Side-chain substitutions in a minibinder against a Clan AA aspartic protease

The target was a Clan AA aspartic protease from Pseudomonadota.

Target sequence: MGLTYASIKLTNLFSRQSVQVSALVDTGATFMCVTEEIALQLGFDIGEVMQQMVTLADGHQRKVPKIAPVEIAFENRSYVTEAVVLDNEPLLGVIPLEAMDLMVDSRLQRLIVNPQHPNYPVGLAK

Starting minibinder sequence: MIVRADIQAKSEEQLESHQYFVRQLKKQKDLFGNIEYQVSEDGSRAYFVIEPDRENLESLLAYLRFLERVPNFRVEVEIEN

A model of the two together, with the target as the first chain:
Amino acid sequence: MGLTYASIKLTNLFSRQSVQVSALVDTGATFMCVTEEIALQLGFDIGEVMQQMVTLADGHQRKVPKIAPVEIAFENRSYVTEAVVLDNEPLLGVIPLEAMDLMVDSRLQRLIVNPQHPNYPVGLAK
Amino acid sequence: MIVRADIQAKSEEQLESHQYFVRQLKKQKDLFGNIEYQVSEDGSRAYFVIEPDRENLESLLAYLRFLERVPNFRVEVEIEN
């Protein structure tokens, strides 16, 4: 499966500020990841936030800022969650992907709403 | 409209998270207007009474639903018309 980018809208529910971003769809990432610039554009005060321990690609562990509440929207789906702040490109991780019941169409290399559930997400109860 | 929210940390490990999320909600007076709250002596439980405008109700409920998903939190919400 090649690299897939998705255009998603991020909203800080308290500031009501929104940003449209191109995020790498990354099933190897747990969380939604945003850059510091995006977090600041959304109005988060990243100096007064919780920290999240993450494992970087090189295997090192690091504490990074965690922001909430962030709404992630794609087409007719949305999900309110937390995001981590990394100085990389934005990543759309497995938590929001599963919560919104989104899939990658590998033929077109694009993110789509699960075509078996076009009107509402269906998750696994496990 | 009145929203009542009872937010509890169910473990000592969650006290810092509870205090953080409670503080974030308390800061939203500009968004939600009148916010009354009480916090328990040990900081593990906060009770809010909020009178949000119609425009802001959806954002408030979305935040409270997010808090319900935080591990080892208990959140009870009542809405009174």

All the structures and binding effects described here came from a structure prediction model, and none was measured in a laboratory.

We began with the starting design as the template, and the first variant changed Q to L at position 28. This glutamine sat in a binder loop and rested against the target's F14. Predicted affinity was lower. The model could not place the variant on the target with confidence, so there were no new contacts to inspect. Leucine may look like a natural partner for a phenyl ring, but the polar amide of glutamine perhaps suited this loop better.

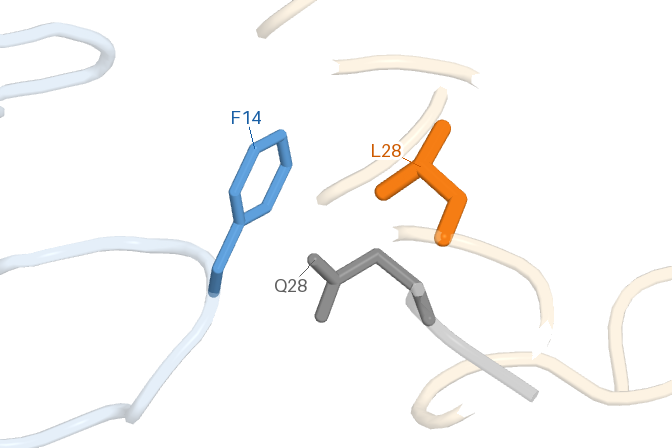
Q to L at binder position 28 beside the target's F14, with the old side chain in gray, the new one in orange and target residues in blue. Throughout, dashed lines are the polar contacts of just the one model drawn; the text follows the consensus of the predictions, so the two can differ.

Next came A to K at position 62, in the binder's second helix, where alanine only grazed the target's L13 and V80. The substitution was predicted to improve binding, and this variant became the template. K62 lay against both L13 and V80 and formed a salt bridge with the target's E71, while the backbone of binder E55 gained a hydrogen bond to target R16. Lysine probably suited the site because its long carbon chain could cover hydrophobic residues on the way to an acidic one.

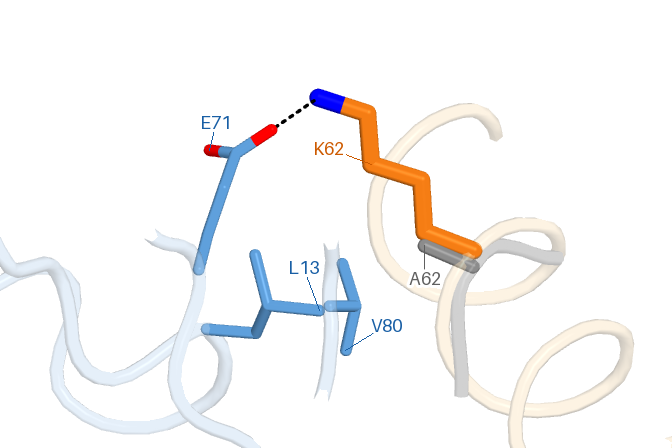
A to K at binder position 62, with target residues L13, E71 and V80.

One turn along that helix, a variant changed F to Y at position 66. The phenylalanine had been nestled against the target's A68, V80, T81 and E82. This change was expected to reduce affinity and was not kept. Tyrosine held on to A68, V80 and T81 but lost E82, and the hydrogen bond from the binder's E55 backbone to target R16 also disappeared. The added hydroxyl may have been hard to accommodate without shifting the ring.

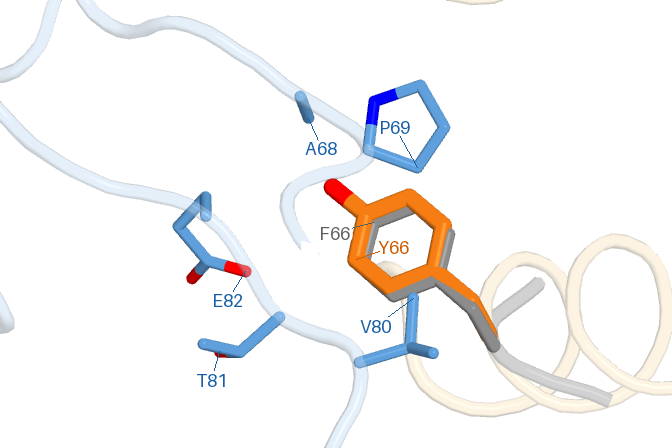
F to Y at binder position 66, among target residues A68, P69, V80, T81 and E82.

F to W at position 66 put a larger ring system in place of the same phenylalanine, with its contacts to target A68 and V80 through E82. Predicted affinity was far lower, and no reliable bound arrangement emerged. Taken with the tyrosine result, this suggested a site with little room to spare.

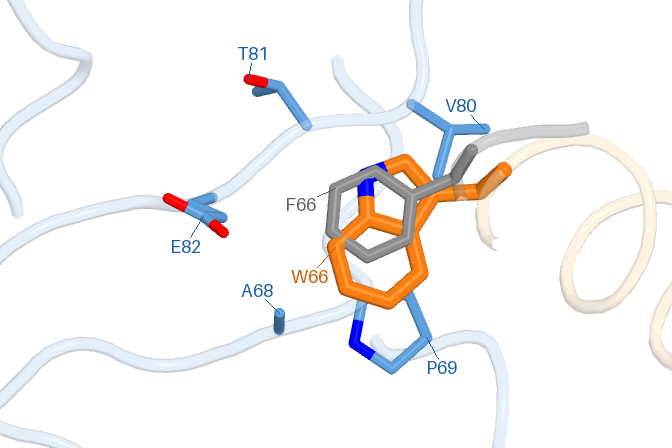
F to W at binder position 66, with the target's A68, P69, V80, T81 and E82.

Another variant changed N to Y at position 56, earlier in the second helix, where asparagine made a hydrogen bond to the target's R16. It was predicted to impair binding, so N56 stayed. Tyrosine leaned against the arginine but made no hydrogen bond to it. Contact with a bulky ring was apparently a poor exchange for a directed polar interaction.

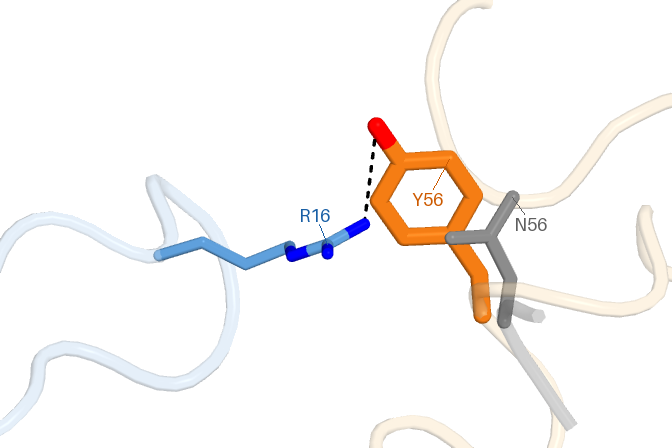
N to Y at binder position 56, next to target R16.

The substitution of Q to L at position 28 then came up again, now in the template carrying K62, where the glutamine still touched target F14. This time it was expected to reduce affinity sharply. Once more the model gave no trustworthy complex, which suggested that the new salt bridge elsewhere could not offset whatever leucine disturbed in the loop.

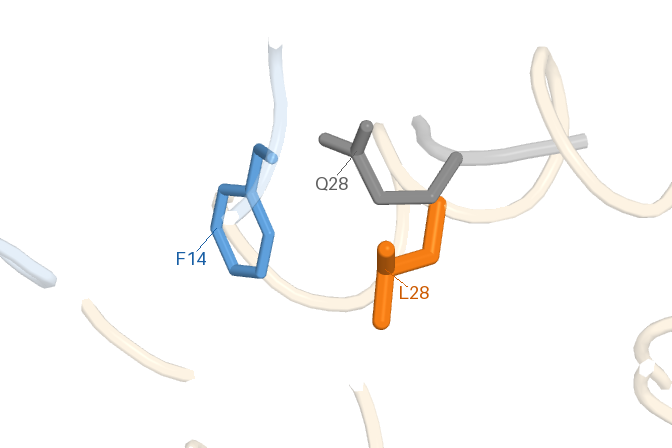
Q to L at binder position 28, shown with target F14.

The following variant changed K to H at position 62, replacing the lysine that lay along target L13 and V80 and paired with E71. It was predicted to impair binding severely, and the binder's placement became uncertain. Histidine is shorter, stiffer and mostly uncharged at neutral pH, so, like alanine, it probably could not supply the reach and charge of lysine.

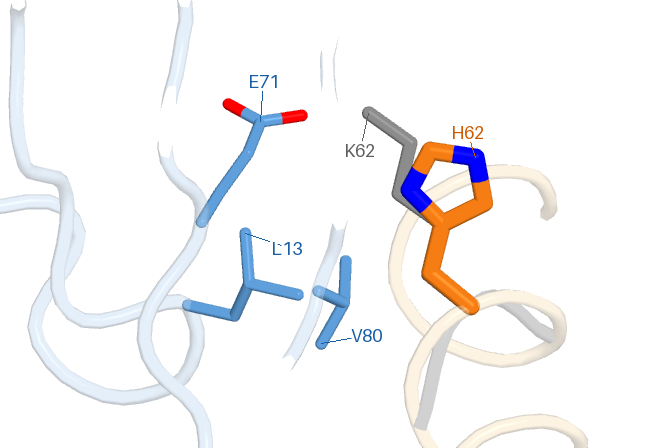
K to H at binder position 62, near target residues L13, E71 and V80.

With F to L at position 66, an aliphatic side chain replaced the ring that contacted target A68, V80, T81 and E82. Predicted affinity was much lower, and the model settled on no dependable binding mode. Hydrophobicity alone did not seem to be enough. Since tyrosine, tryptophan and leucine all fell short, the site likely favored the particular size and flat shape of a plain phenyl ring.

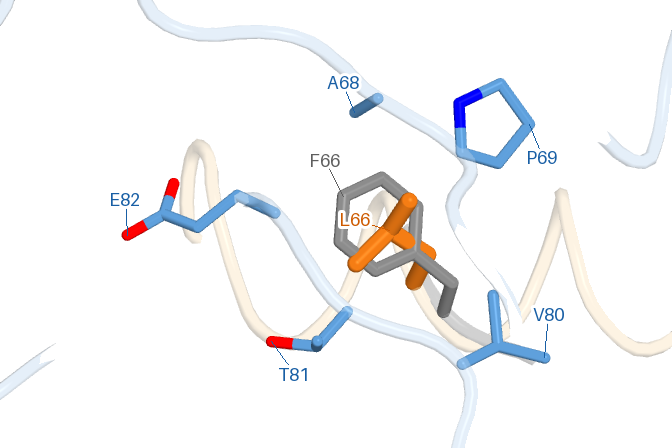
F to L at binder position 66, alongside target A68, P69, V80, T81 and E82.

In the binder's first helix, a variant changed Y to M at position 20, where tyrosine rested on the target's V49 and M50. The substitution was expected to reduce affinity. Methionine kept both contacts, and binder Q24 even gained contact with target F14 and a hydrogen bond to the backbone of target A68. The contacts alone therefore did not explain the result, although a flexible chain may have covered this surface less well than a broad ring.

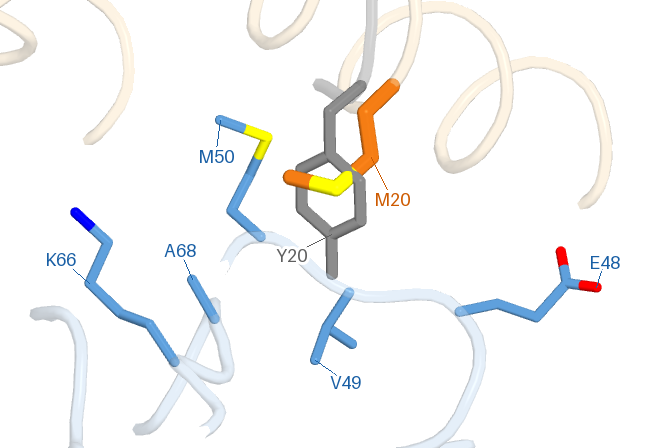
Y to M at binder position 20, with target residues E48, V49, M50, K66 and A68.

Y to T at position 20 replaced that same tyrosine, over target V49 and M50, with a small branched residue. Here predicted affinity was far lower, and the complex could not be modelled with confidence. Threonine has less reach than methionine and is less at home in a helix, either of which could account for the larger penalty. The template kept Y20.

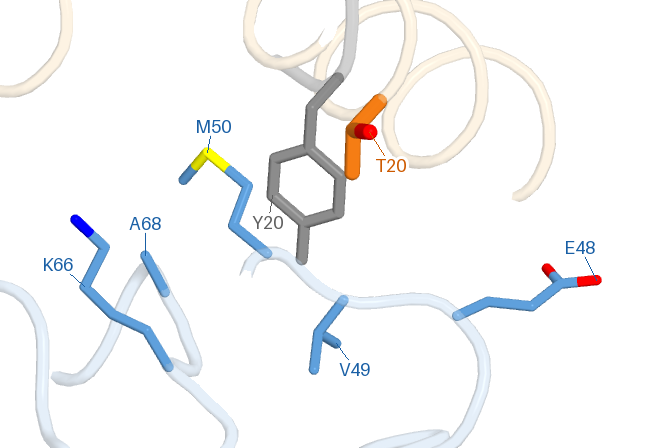
Y to T at binder position 20, shown with the target's E48, V49, M50, K66 and A68.

Back in the loop, Q to N at position 28 shortened the side chain touching target F14 by one carbon while preserving its amide. This was predicted to impair binding. Asparagine still met F14, and binder Q24 now did too, but the binder's E55 backbone lost its hydrogen bond to target R16. Together with the leucine variants, this hinted that both the length and the polarity of glutamine mattered.

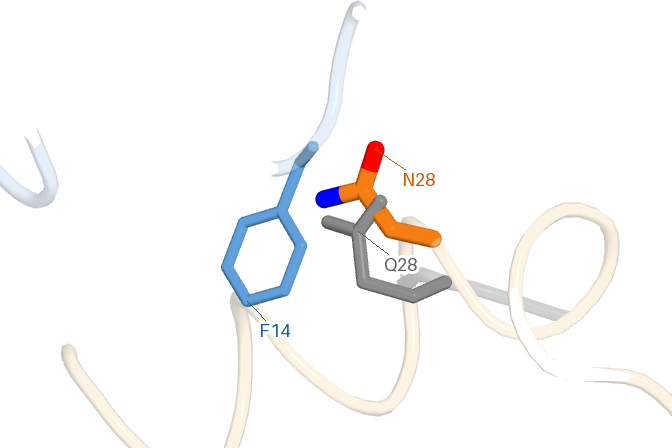
Q to N at binder position 28, beside target F14.

Then came Q to L at position 24, in the first helix, where glutamine made only glancing contact with the target's F14 and E48. Predicted affinity was higher, and L24 joined K62 in the template. Leucine itself merely brushed target F14 and A68, while binder S59 came to rest against target L13. Such light contacts offered no clear explanation, but leucine favors helices and may have helped the binder settle against this hydrophobic patch.

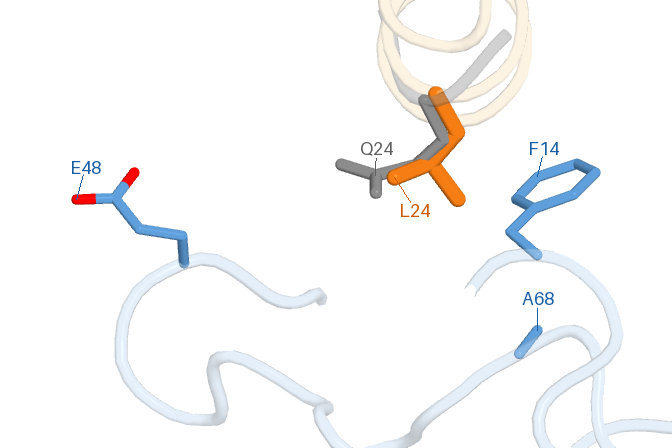
Q to L at binder position 24, with target residues F14, E48 and A68.

A nearby substitution was F to Y at position 21. In the current template, this phenylalanine only skimmed the target's A68 and E82. The change was expected to enhance affinity and was carried forward. Y21 pressed against A68 and made a hydrogen bond to E82, which binder V70 now contacted as well. In exchange, binder K62 lost contact with target V80, and binder R69 lost its hydrogen bonds to target Y79 and the V80 backbone. The hydroxyl probably paid off here because it found a partner, as it had not at position 66.

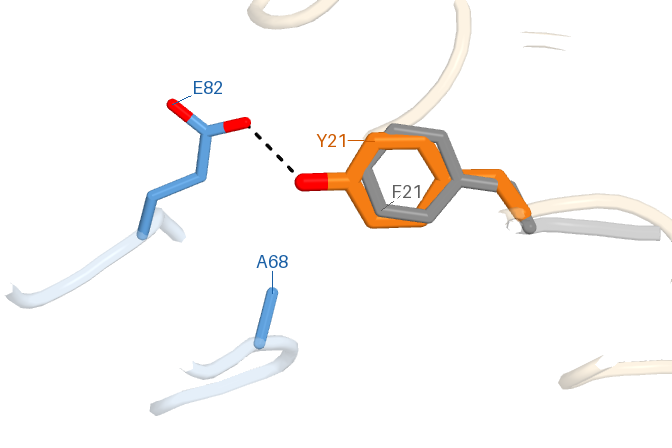
F to Y at binder position 21, near target A68 and E82.

The next variant changed Y to K at position 21, putting a positive charge in place of the ring that touched target A68 and bonded to E82. Predicted affinity was lower, and Y21 remained. Lysine did form a salt bridge with E82. Binder K27 also paired with target E48, and binder K62 and R69 recovered their interactions with target V80. However, the contact with A68 was gone, as was that between binder V70 and E82. A ring with a polar tip seemed to be worth more here than charge pairing.

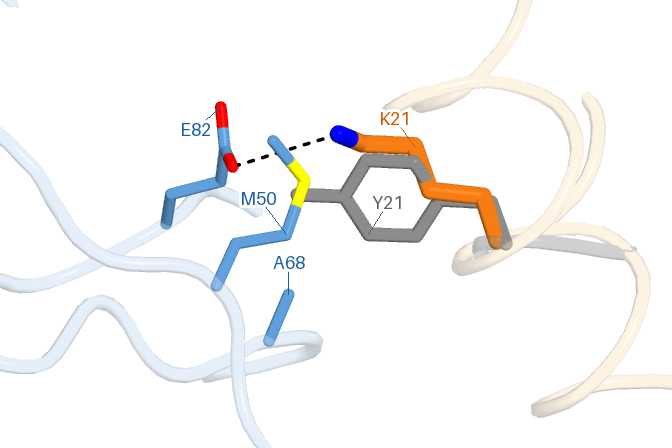
Y to K at binder position 21, with target residues M50, A68 and E82.

In the second helix, Y to I at position 63 replaced a tyrosine lying against the target's F14 and P69. This was predicted to impair binding greatly. Isoleucine touched target L13 and F14 but no longer reached P69. Binder L24 and L25 gained contact with F14, while binder Y21 met target M50 and lost its hydrogen bond to E82. One reading is that the tyrosine had helped position both helices, and that added hydrophobic contacts could not make up for a shifted fit.

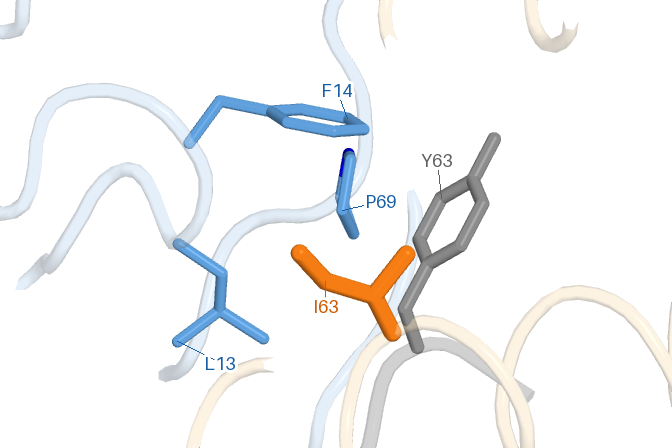
Y to I at binder position 63, among target residues L13, F14 and P69.

One turn earlier, a variant changed S to I at position 59, where serine touched target L13. Predicted affinity was essentially unchanged, and the template stayed as it was. Isoleucine spread across target L13, F14 and R16, and binder K62, Y63 and R69 gained interactions with target V80, L13 and Y79, respectively. However, R16 lost its contact with binder L31 and its hydrogen bond with binder N56, and binder V70 parted from target E82. The gains and losses plausibly cancelled.

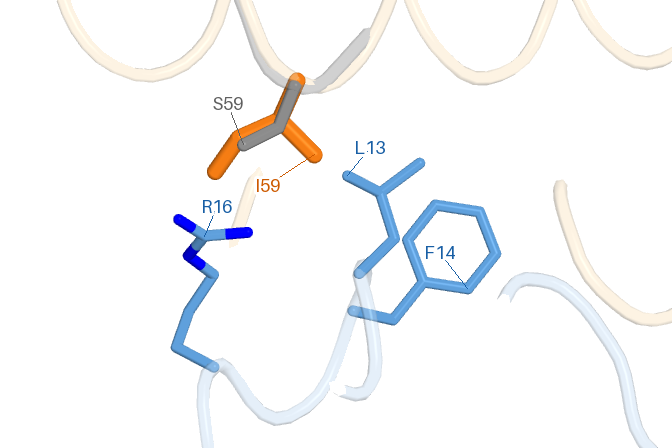
S to I at binder position 59, with the target's L13, F14 and R16.

S to T at position 59 added a methyl group to that serine beside target L13 while retaining a hydroxyl. The substitution was predicted to improve binding, and it entered the template. T59 kept the L13 contact and made a hydrogen bond to target R16, which also stayed bonded to binder N56. Binder Y63 gained contact with target L13, and binder F66 with target P69. Threonine likely offered more packing surface than serine while giving the arginine a polar partner that isoleucine could not.

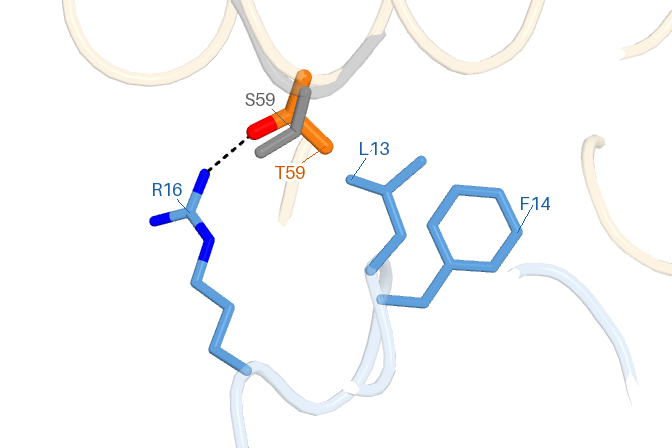
S to T at binder position 59, alongside target L13, F14 and R16.

That variant was the best of the series, with a predicted affinity far higher than that of the starting design. It combined F to Y at position 21, Q to L at position 24, S to T at position 59 and A to K at position 62.

Final minibinder sequence: MIVRADIQAKSEEQLESHQYYVRLLKKQKDLFGNIEYQVSEDGSRAYFVIEPDRENLETLLKYLRFLERVPNFRVEVEIEN

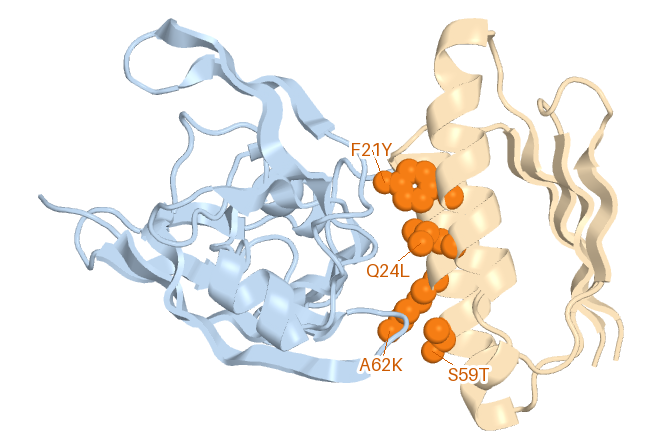
The whole final complex, with the target in pale blue, the binder in pale orange and the side chains that differ from the start as orange spheres.

So what did this target want from a binder? The predictions favored a core of aromatic side chains, with binder Y20 on target V49 and M50, binder Y63 on target L13, F14 and P69, and binder F66 on target A68, P69 and V80 through E82. In the binder loop, Q28, L31 and F32 gathered around target F14, and glutamine was preferred to both alternatives tried at position 28. Leucine was favored over glutamine at position 24, despite making little direct contact.

Around that core, the predictions favored side chains that could both pack and reach a charged partner. On the binder, these were tyrosine at position 21 for target E82, threonine at position 59 for target R16 and lysine at position 62 for target E71, supported by the hydrogen bond from binder N56 to R16. They argued against replacing the rings at positions 20, 21, 63 and 66 with nonaromatic side chains, enlarging F66, or giving up the polar interactions of N56 and K62. An extra salt bridge or hydrophobic contact was not expected to enhance affinity when it cost the binder one of those well-fitted rings.